# A nanobody against a Dialister universal stress protein

## The starting design and how it sits

The starting design is a 114-residue nanobody (VHH) modelled against a universal stress protein from Dialister. All structures and binding effects described here are inferred by computation, and none has been observed in an experiment. Residues are numbered sequentially along each chain, not by an antibody scheme.

Target sequence: METKKILVPVDGSEPANRAFHIALDLAAKDKAEVTLIDVVDANDMLYATSKVMISPEFYTTIKRKGKELITKLEKEIPESIPHSTEIHVGLPGQMIASVAKEGHFDLIIMGNSGKGALDAFVTGSVSQYVIHHANCPVMIVK

Starting nanobody: QVQLVESGGGLVQAEGSLRLSCLVSGDVSLMLLLGWYRQAPGKQREFVARITFFDETKYADSVRGRFTISKDNSKKTLYLQMGSLQPEDTAVYYCRLLNFEIYWGQGTQVTVSS

In silico complex, binder last:
């Protein structure tokens, strides 16, 4: 399989971190580019907004938090691997599938989030949505 | 109920400019991902540009440098400034909002004559 564009959802979890490193290894071998995508879950954000007024400071804070994770992971990307980053607010599965389709990604590599380590057959709701709706292969990393 | 209404389409000569608008109305507290798509006759609908909640933009390669997407949160309006138009840009242009659900406008025709 020749892979040129890899989409890597990140969220700070250990499975997502392992997925990120697998993506870097594959990109190095295939001379592919990597796009990191961080989706701030709109449900978490809507809960917060129902408790406080939406303000310019709120927007700045959410943007900064989204960039912190991405900036940390970017430091681990070798200069030889082309990369880009995207930060979104939305429903993570829906957003990941949409970005992958519109950007013509060849592969999505993502963690198996939201479950215990001993249950290898249960995937989180985000990865389930992506598997069902993505137009490209999806690699799930435990 | 959320509605998207595009405007600003029309007939323009090559190398001309147009500005499209998309008004988002209804029960919308946040605009999470807004975009422009287009469909030429006999072709699939294709991505043109999108703007995120954080005002970060992305463009299709075919329009990069010629089109500019922007939004006005207070007016709940999405814009597409189209410059250096070519006949290949002829299409119906659609506005899309990706929130908890996907919403589409009915489209506005852009025709670029040589």
């Amino acid at each position: 399989m020749e892979t040129k564009k890899i989409l890597v959802p990140v969220d700070g979890s250990e499975p997502a971190n392992r997925a990120f490193h697998i993506a870097l290894d594959l990109a190095a071998k295939d001379k592919a580019e990597v796009t990191l995508i961080d989706v701030v879950d709109a449900n978490d954000m809507l809960y917060a907004t129902s408790k406080v007024m939406i303000s310019p400071e709120f927007y700045t804070t959410i943007k900064r938090k989204g960039k912190e994770l991405i900036t940390k992971l970017e430091k681990e990307i070798p200069e030889s691997i082309p990369h880009s980053t995207e930060i979104h607010v939305g429903l993570p599965g829906q957003m990941i599938a949409s970005v992958a389709k519109e950007g013509h990604f060849d592969l999505i590599i993502m963690g198996n989030s939201g479950k215990g380590a001993l249950d290898a057959f249960v995937t989180g709701s985000v990865s389930q949505y992506v598997i069902h709706h993505a137009n490209c292969p999806v690699m799930i990393v435990k | 109920q959320v509605q998207l209404v595009e405007s600003g389409g029309g007939l323009v000569q090559a190398e001309g400019s147009l500005r499209l608008s998309c008004l988002v109305s209804g029960d919308v507290s946040l605009m999470l991902l807004l975009g422009w798509y287009r469909q030429a006759p006999g072709k699939q609908r294709e991505f043109v540009a999108r703007i995120t909640f954080f005002d970060e933009t992305k463009y299709a390669d075919s329009v990069r440098g010629r089109f500019t997407i922007s939004k006005d949160n207070s007016k709940k309006t999405l814009y597409l400034q189209m410059g250096s138009l070519q006949p290949e840009d002829t299409a119906v242009y659609y506005c899309r909002l990706l929130n908890f659900e996907i919403y589409w406008g009915q489209g506005t025709q852009v025709t670029v004559s040589s």

The nanobody lies across a target strand, E86 to G90, and the helices around it. In CDR1, L32 rests on target V89, and L33 on target H88 and M95. In CDR2, F53 meets target M45, Y59 and V89, while F54 lies against target I62, K63, I87, H88 and V89. Binder R50 and K58 both form salt bridges with target E86.

In CDR3, R96 hydrogen-bonds to target S98 and pairs with target E102, L98 covers target Q94 and M95, and F100 reaches target A42, L46 and L91. Framework residues Y37 and F47 also contact target E102, with Y37 making a hydrogen bond.

Each step is compared with the parent sequence, meaning the best design up to that point. Mutations always refer to the binder.

## CDR1 beside the target strand

Step 1 makes L33I in CDR1, and the variant is predicted to bind far worse. The parent's leucine sits against target H88 and M95, whereas the isoleucine variant cannot be placed on the target with confidence. The two side chains are equally large and similarly hydrophobic, so shape is the likely issue. Isoleucine branches next to the backbone and may not fit where leucine does. The parent keeps L33.

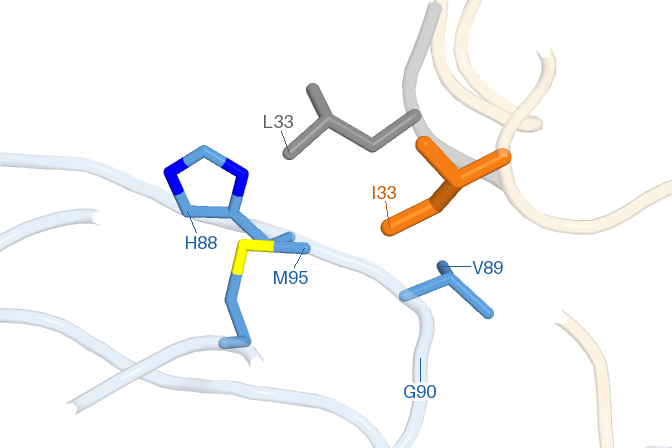
L33I is shown with target H88, V89, G90 and M95, with the old side chain in gray, the new one in orange and target residues in blue. These views use one predicted model apiece and draw its polar contacts as dashes; the text follows the consensus of the predictions, so the two can differ.

In step 2, the CDR1 mutation L30I is predicted to leave binding about the same. Leucine only grazes target M45 and I54, and isoleucine settles against target I54 with no clear benefit. Position 30 appears to lie at the rim of the interface, where there is room for either shape. The parent sequence is unchanged.

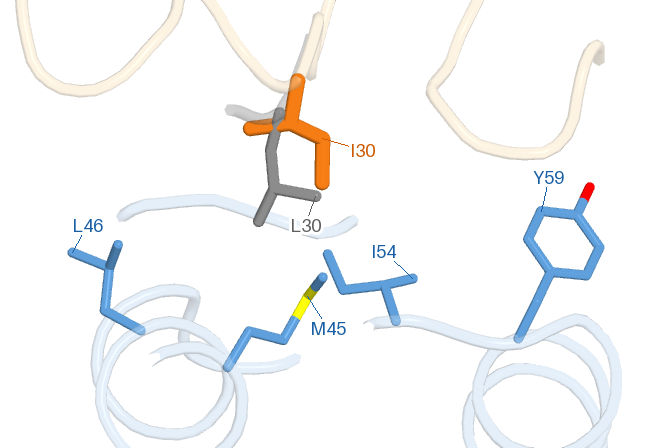
L30I is shown with target M45, L46, I54 and Y59.

Step 3 introduces L32K in CDR1, which is expected to hurt badly. Leucine rests on target V89, and with lysine the model finds no reliable binding arrangement. A valine offers a charged amine nothing to pair with, so lysine plausibly trades a snug nonpolar contact for the cost of shedding water. L32 stays.

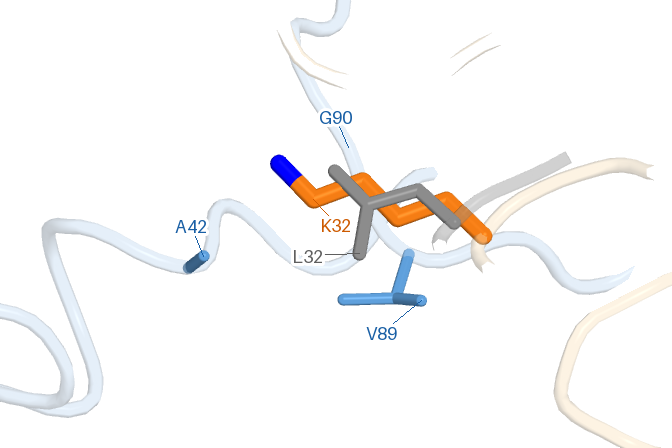
L32K is shown with target A42, V89 and G90.

## CDR2 and the margin of CDR3

Step 4 combines E56D in CDR2 with E101G in CDR3, and the pair is predicted to be advantageous. Binder E56 only brushes target K63 and I87, but D56 forms a salt bridge with K63. The shorter acid may hold its charge in a better position for that lysine. At binder position 101, glutamate and glycine both make only glancing contact with target Q94, so any benefit there could come from loop shape. The mutations are not tested separately, and neither can take the credit alone. Both enter the parent sequence.

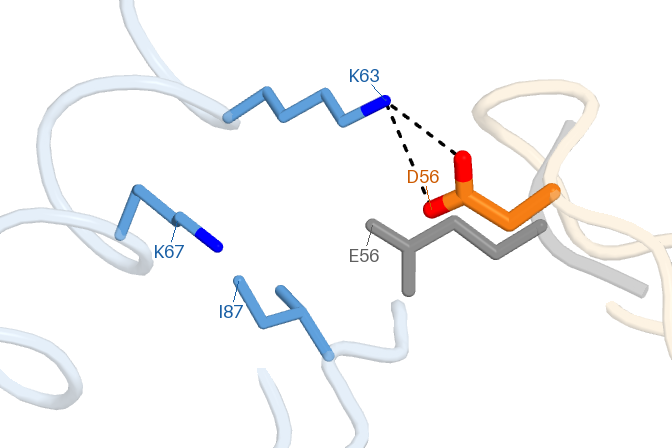
E56D is shown with target K63, K67 and I87.

With F53V in CDR2, step 5 is predicted to bind better. Phenylalanine contacts target M45, Y59 and V89. Valine gives up M45 but keeps the other two, and the neighboring binder residue F54 gains contact with target Y59. One reading is that the ring at position 53 crowds this patch, and a compact hydrophobic side chain lets F54 settle more fully. V53 is carried forward.

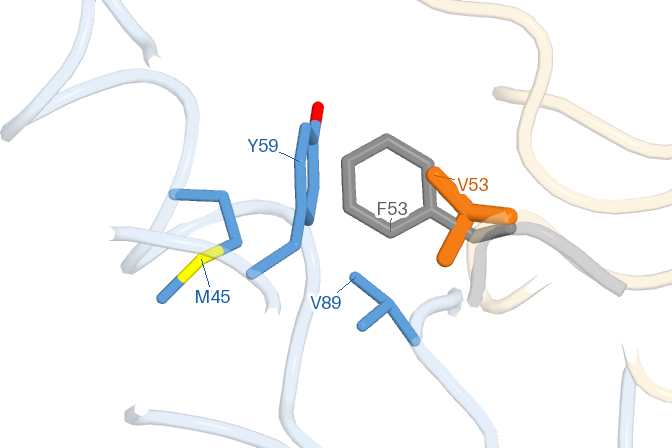
F53V is shown with target M45, Y59 and V89.

Step 6 pairs two CDR2 mutations, R50E and D56L, and is far inferior by the score. In the parent, R50 forms a salt bridge with target E86 and D56 forms one with target K63. The variant has no dependable placement. Glutamate would face a like charge at E86, and leucine cannot pair with a lysine, so either change could be responsible. Neither is kept.

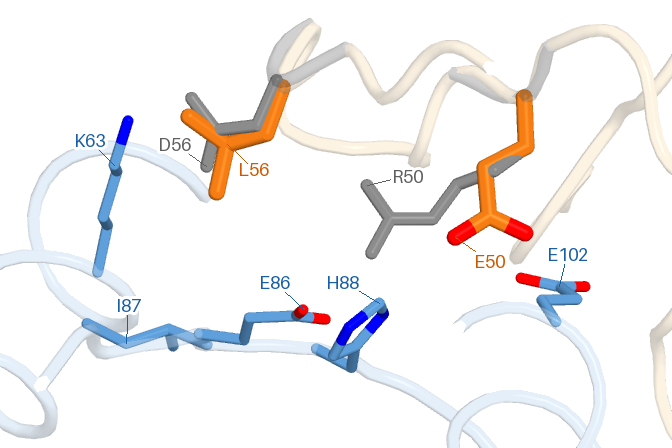
D56L and R50E are shown with target K63, E86, I87, H88 and E102, with the variant laid onto the earlier design's pose.

In step 7, R50K in CDR2 comes with G101S in CDR3, and together they are predicted to be very damaging. The parent has R50 paired with target E86 and G101 just skimming target Q94, while the variant's position on the target is uncertain. Lysine keeps the positive charge but lacks the reach and broad hydrogen-bonding head of arginine, which may matter here. Serine could also disturb a loop that suits glycine, so the loss cannot be assigned to lysine alone. The parent stands.

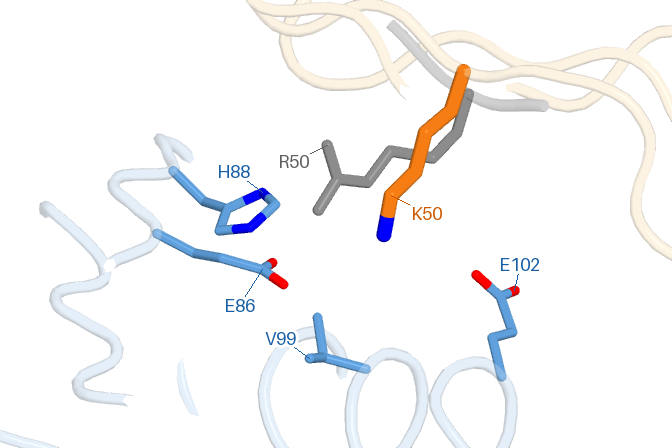
R50K is shown with target E86, H88, V99 and E102.

Step 8 tries G101L alone in CDR3, and the prediction is for worse binding. Glycine is marginally in touch with target Q94, and leucine finds no consistent partner on the target. Binder Y37 regains the close contact with target E102 seen in the starting design, but the result is still a loss. The contacts do not explain it, although the loop may prefer a backbone conformation that glycine adopts more easily. G101 remains.

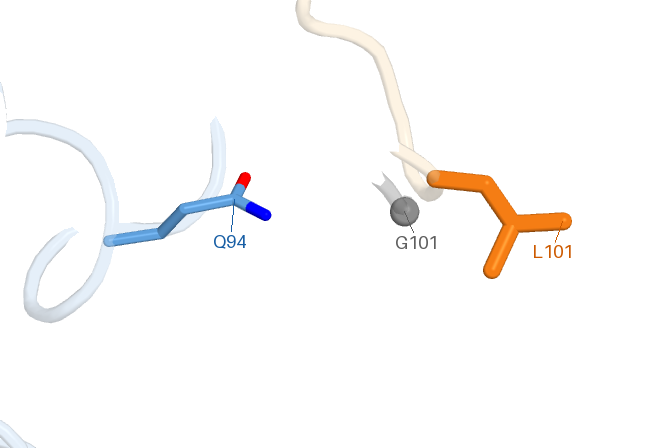
G101L is shown with target Q94.

Step 9 joins L30I in CDR1 to R50I in CDR2, a combination expected to hurt severely. In the current parent, L30 lies against target I54 and R50 pairs with target E86. The variant yields no trustworthy complex. Because L30I made little difference on an earlier parent, suspicion falls mainly on R50I, which puts a short nonpolar side chain beside an acid that had a charged partner. Both mutations are dropped.

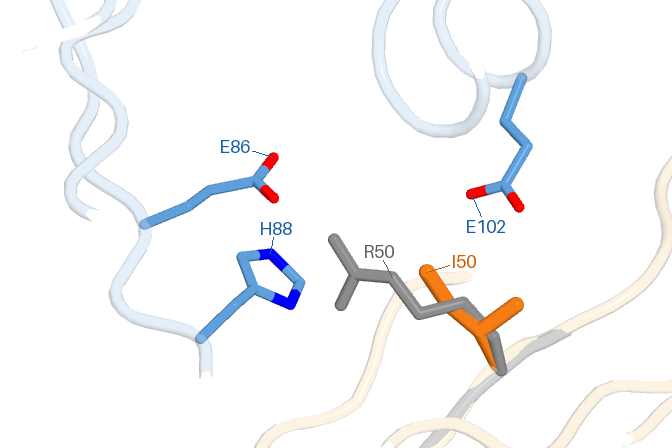
R50I is shown with target E86, H88 and E102, with the variant laid onto the earlier design's pose.

## Loop shape and packing around target V89 and Q94

The CDR1 mutation L32P, in step 10, is predicted to bind much worse. Proline still touches target V89, as leucine does, and binder L30 gains contact with target Y59, but binder F100 loses target L46. Proline restricts the backbone and removes its amide hydrogen, so it may reshape CDR1 and disturb the adjacent CDR3. Taken with the lysine result, this suggests that position 32 needs both nonpolar character and a suitable shape. Leucine is retained.

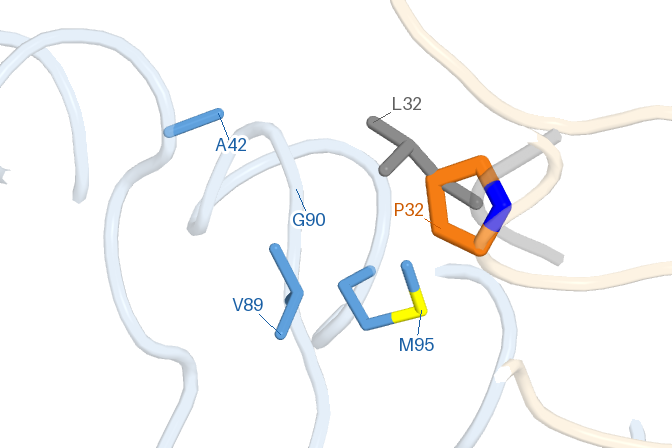
L32P is shown with target A42, V89, G90 and M95.

Step 11 places F54N in CDR2 and is predicted to be highly damaging. The phenylalanine spans target Y59, I62, K63, I87, H88 and V89, bridging a helix and the strand. With asparagine, no convincing bound arrangement emerges. A small polar amide is probably unable to cover this largely nonpolar surface. The parent keeps F54.

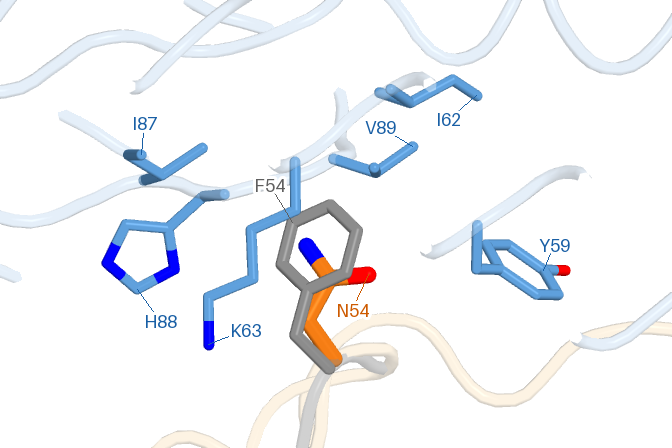
F54N is shown with target Y59, I62, K63, I87, H88 and V89, with the variant laid onto the earlier design's pose.

For step 12 the mutation is G101N in CDR3, which is inferior by the score. Asparagine, like glycine, hardly meets target Q94, and binder Y37 again closes up against target E102. The contacts give no clear reason for the decline. Since a polar and a nonpolar replacement both fall short, the likelier inference is that this position benefits from glycine's flexibility or small size. Glycine stays in place.

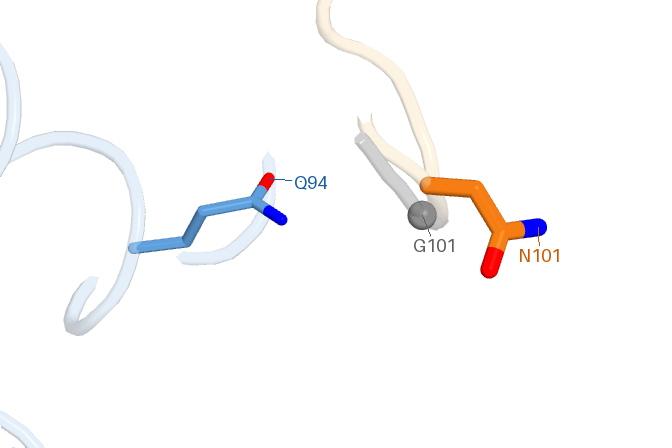
G101N is shown with target Q94.

Step 13 makes F54L in CDR2, and much weaker binding is predicted. Leucine holds on to target Y59, I87 and V89 but loses the contacts that phenylalanine makes with target I62, K63 and H88. Hydrophobicity alone therefore seems insufficient. The results for both leucine and asparagine fit a site that needs the breadth of an aromatic ring, and F54 is kept.

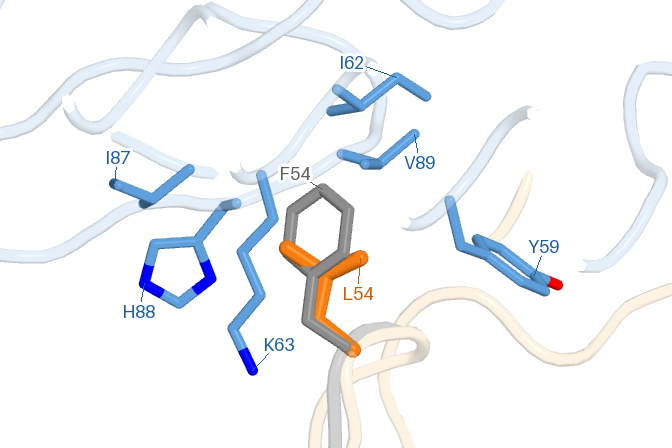
F54L is shown with target Y59, I62, K63, I87, H88 and V89.

## CDR3 against the target helices

In step 14, R96D in CDR3 is expected to hurt greatly. Arginine hydrogen-bonds to target S98 and forms a salt bridge with target E102, while the aspartate variant has no credible placement. Aspartate is much shorter and carries the same charge as E102, so it probably forfeits both interactions and adds repulsion. R96 remains in the parent sequence.

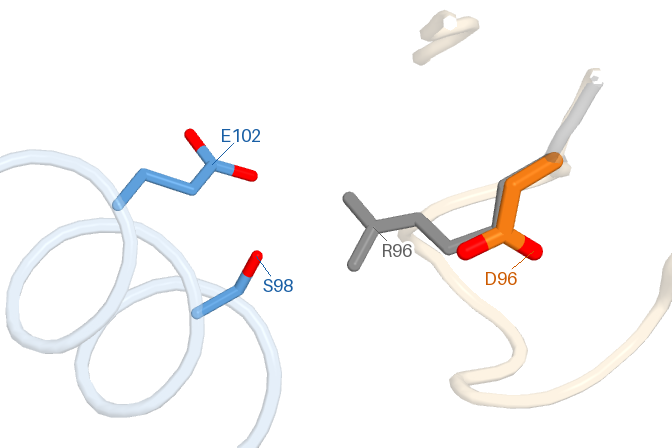
R96D is shown with target S98 and E102, with the variant laid onto the earlier design's pose.

Step 15 changes two CDR3 residues, L98T and F100Y, and the result is predicted to bind far worse. Binder L98 covers target Q94 and M95, whereas threonine keeps only a faint contact with Q94. Binder Y100 retains target A42 and L91 but loses L46, and the nanobody shifts on the target. Threonine may be too short to cover the methionine, and the tyrosine hydroxyl may sit poorly among nonpolar neighbors. Their effects cannot be separated, and neither mutation is adopted.

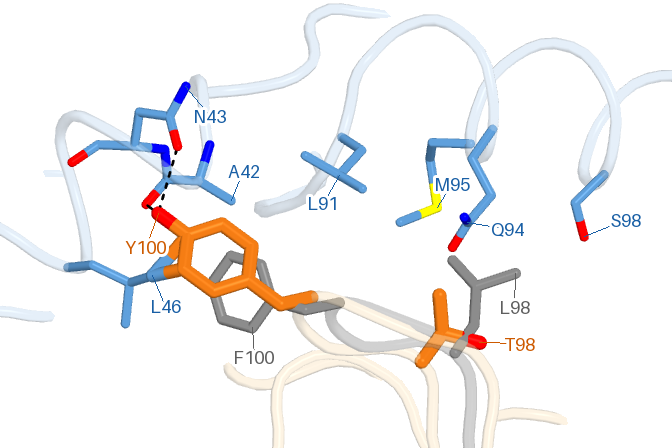
F100Y and L98T are shown with target A42, N43, L46, L91, Q94, M95 and S98.

## CDR2 along the strand backbone

Step 16 introduces T52N in CDR2, which is expected to help. Threonine scarcely reaches target H88. Asparagine lies against that histidine, hydrogen-bonds to it, and also bonds to the backbone of target I87. Its amide extends farther and can both donate and accept hydrogen bonds, which seems well suited to the exposed polar groups of this strand. Elsewhere, binder Y37 regains its close contact with target E102, and binder K58 loses its salt bridge with target E86, a loss that the gains apparently outweigh. N52 joins the parent sequence.

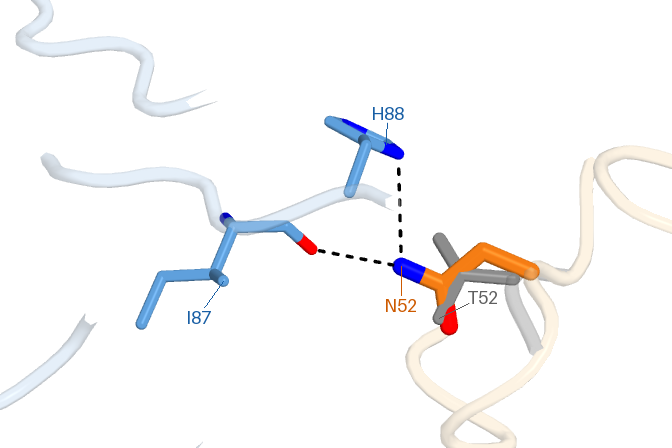
T52N is shown with target I87 and H88.

## The resulting design

The best design overall carries T52N, F53V, E56D and E101G. It is predicted to bind far better than the starting nanobody, and its interface is modelled with confidence.

Final nanobody: QVQLVESGGGLVQAEGSLRLSCLVSGDVSLMLLLGWYRQAPGKQREFVARINVFDDTKYADSVRGRFTISKDNSKKTLYLQMGSLQPEDTAVYYCRLLNFGIYWGQGTQVTVSS

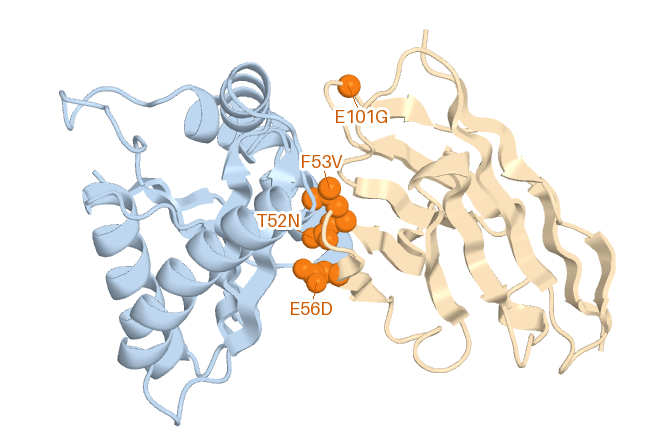
The whole final complex is shown with the target in pale blue, the binder in pale orange and the side chains that differ from the start as orange spheres.

## What this target wants from a binder

The predictions favor a closely fitted hydrophobic center around target Y59, I87, H88, V89 and M95. Binder position 54 does best with phenylalanine, position 53 with a compact valine, and positions 32 and 33 with leucine. Binder L98 and F100 extend the nonpolar contact toward target Q94, M95, A42, L46 and L91, although they are only tested together.

Around that center, the predictions favor matched polar groups. In the final model, binder R50 pairs with target E86 and E102, binder R96 with target S98 and E102, and binder D56 with target K63. Binder N52 supplies hydrogen bonds to the strand. The evidence for R50 and D56 comes from combined mutations and is less direct than that for R96 and N52. Away from the main contacts, glycine is favored at binder position 101, and position 30 accepts leucine or isoleucine.

On the binder, the predictions argue against lysine or proline at 32, isoleucine at 33, smaller side chains at 54, replacing the arginine at 50, and an acid at 96. Even conservative substitutions can carry a large predicted cost in the center, so shape deserves as much attention as chemical class.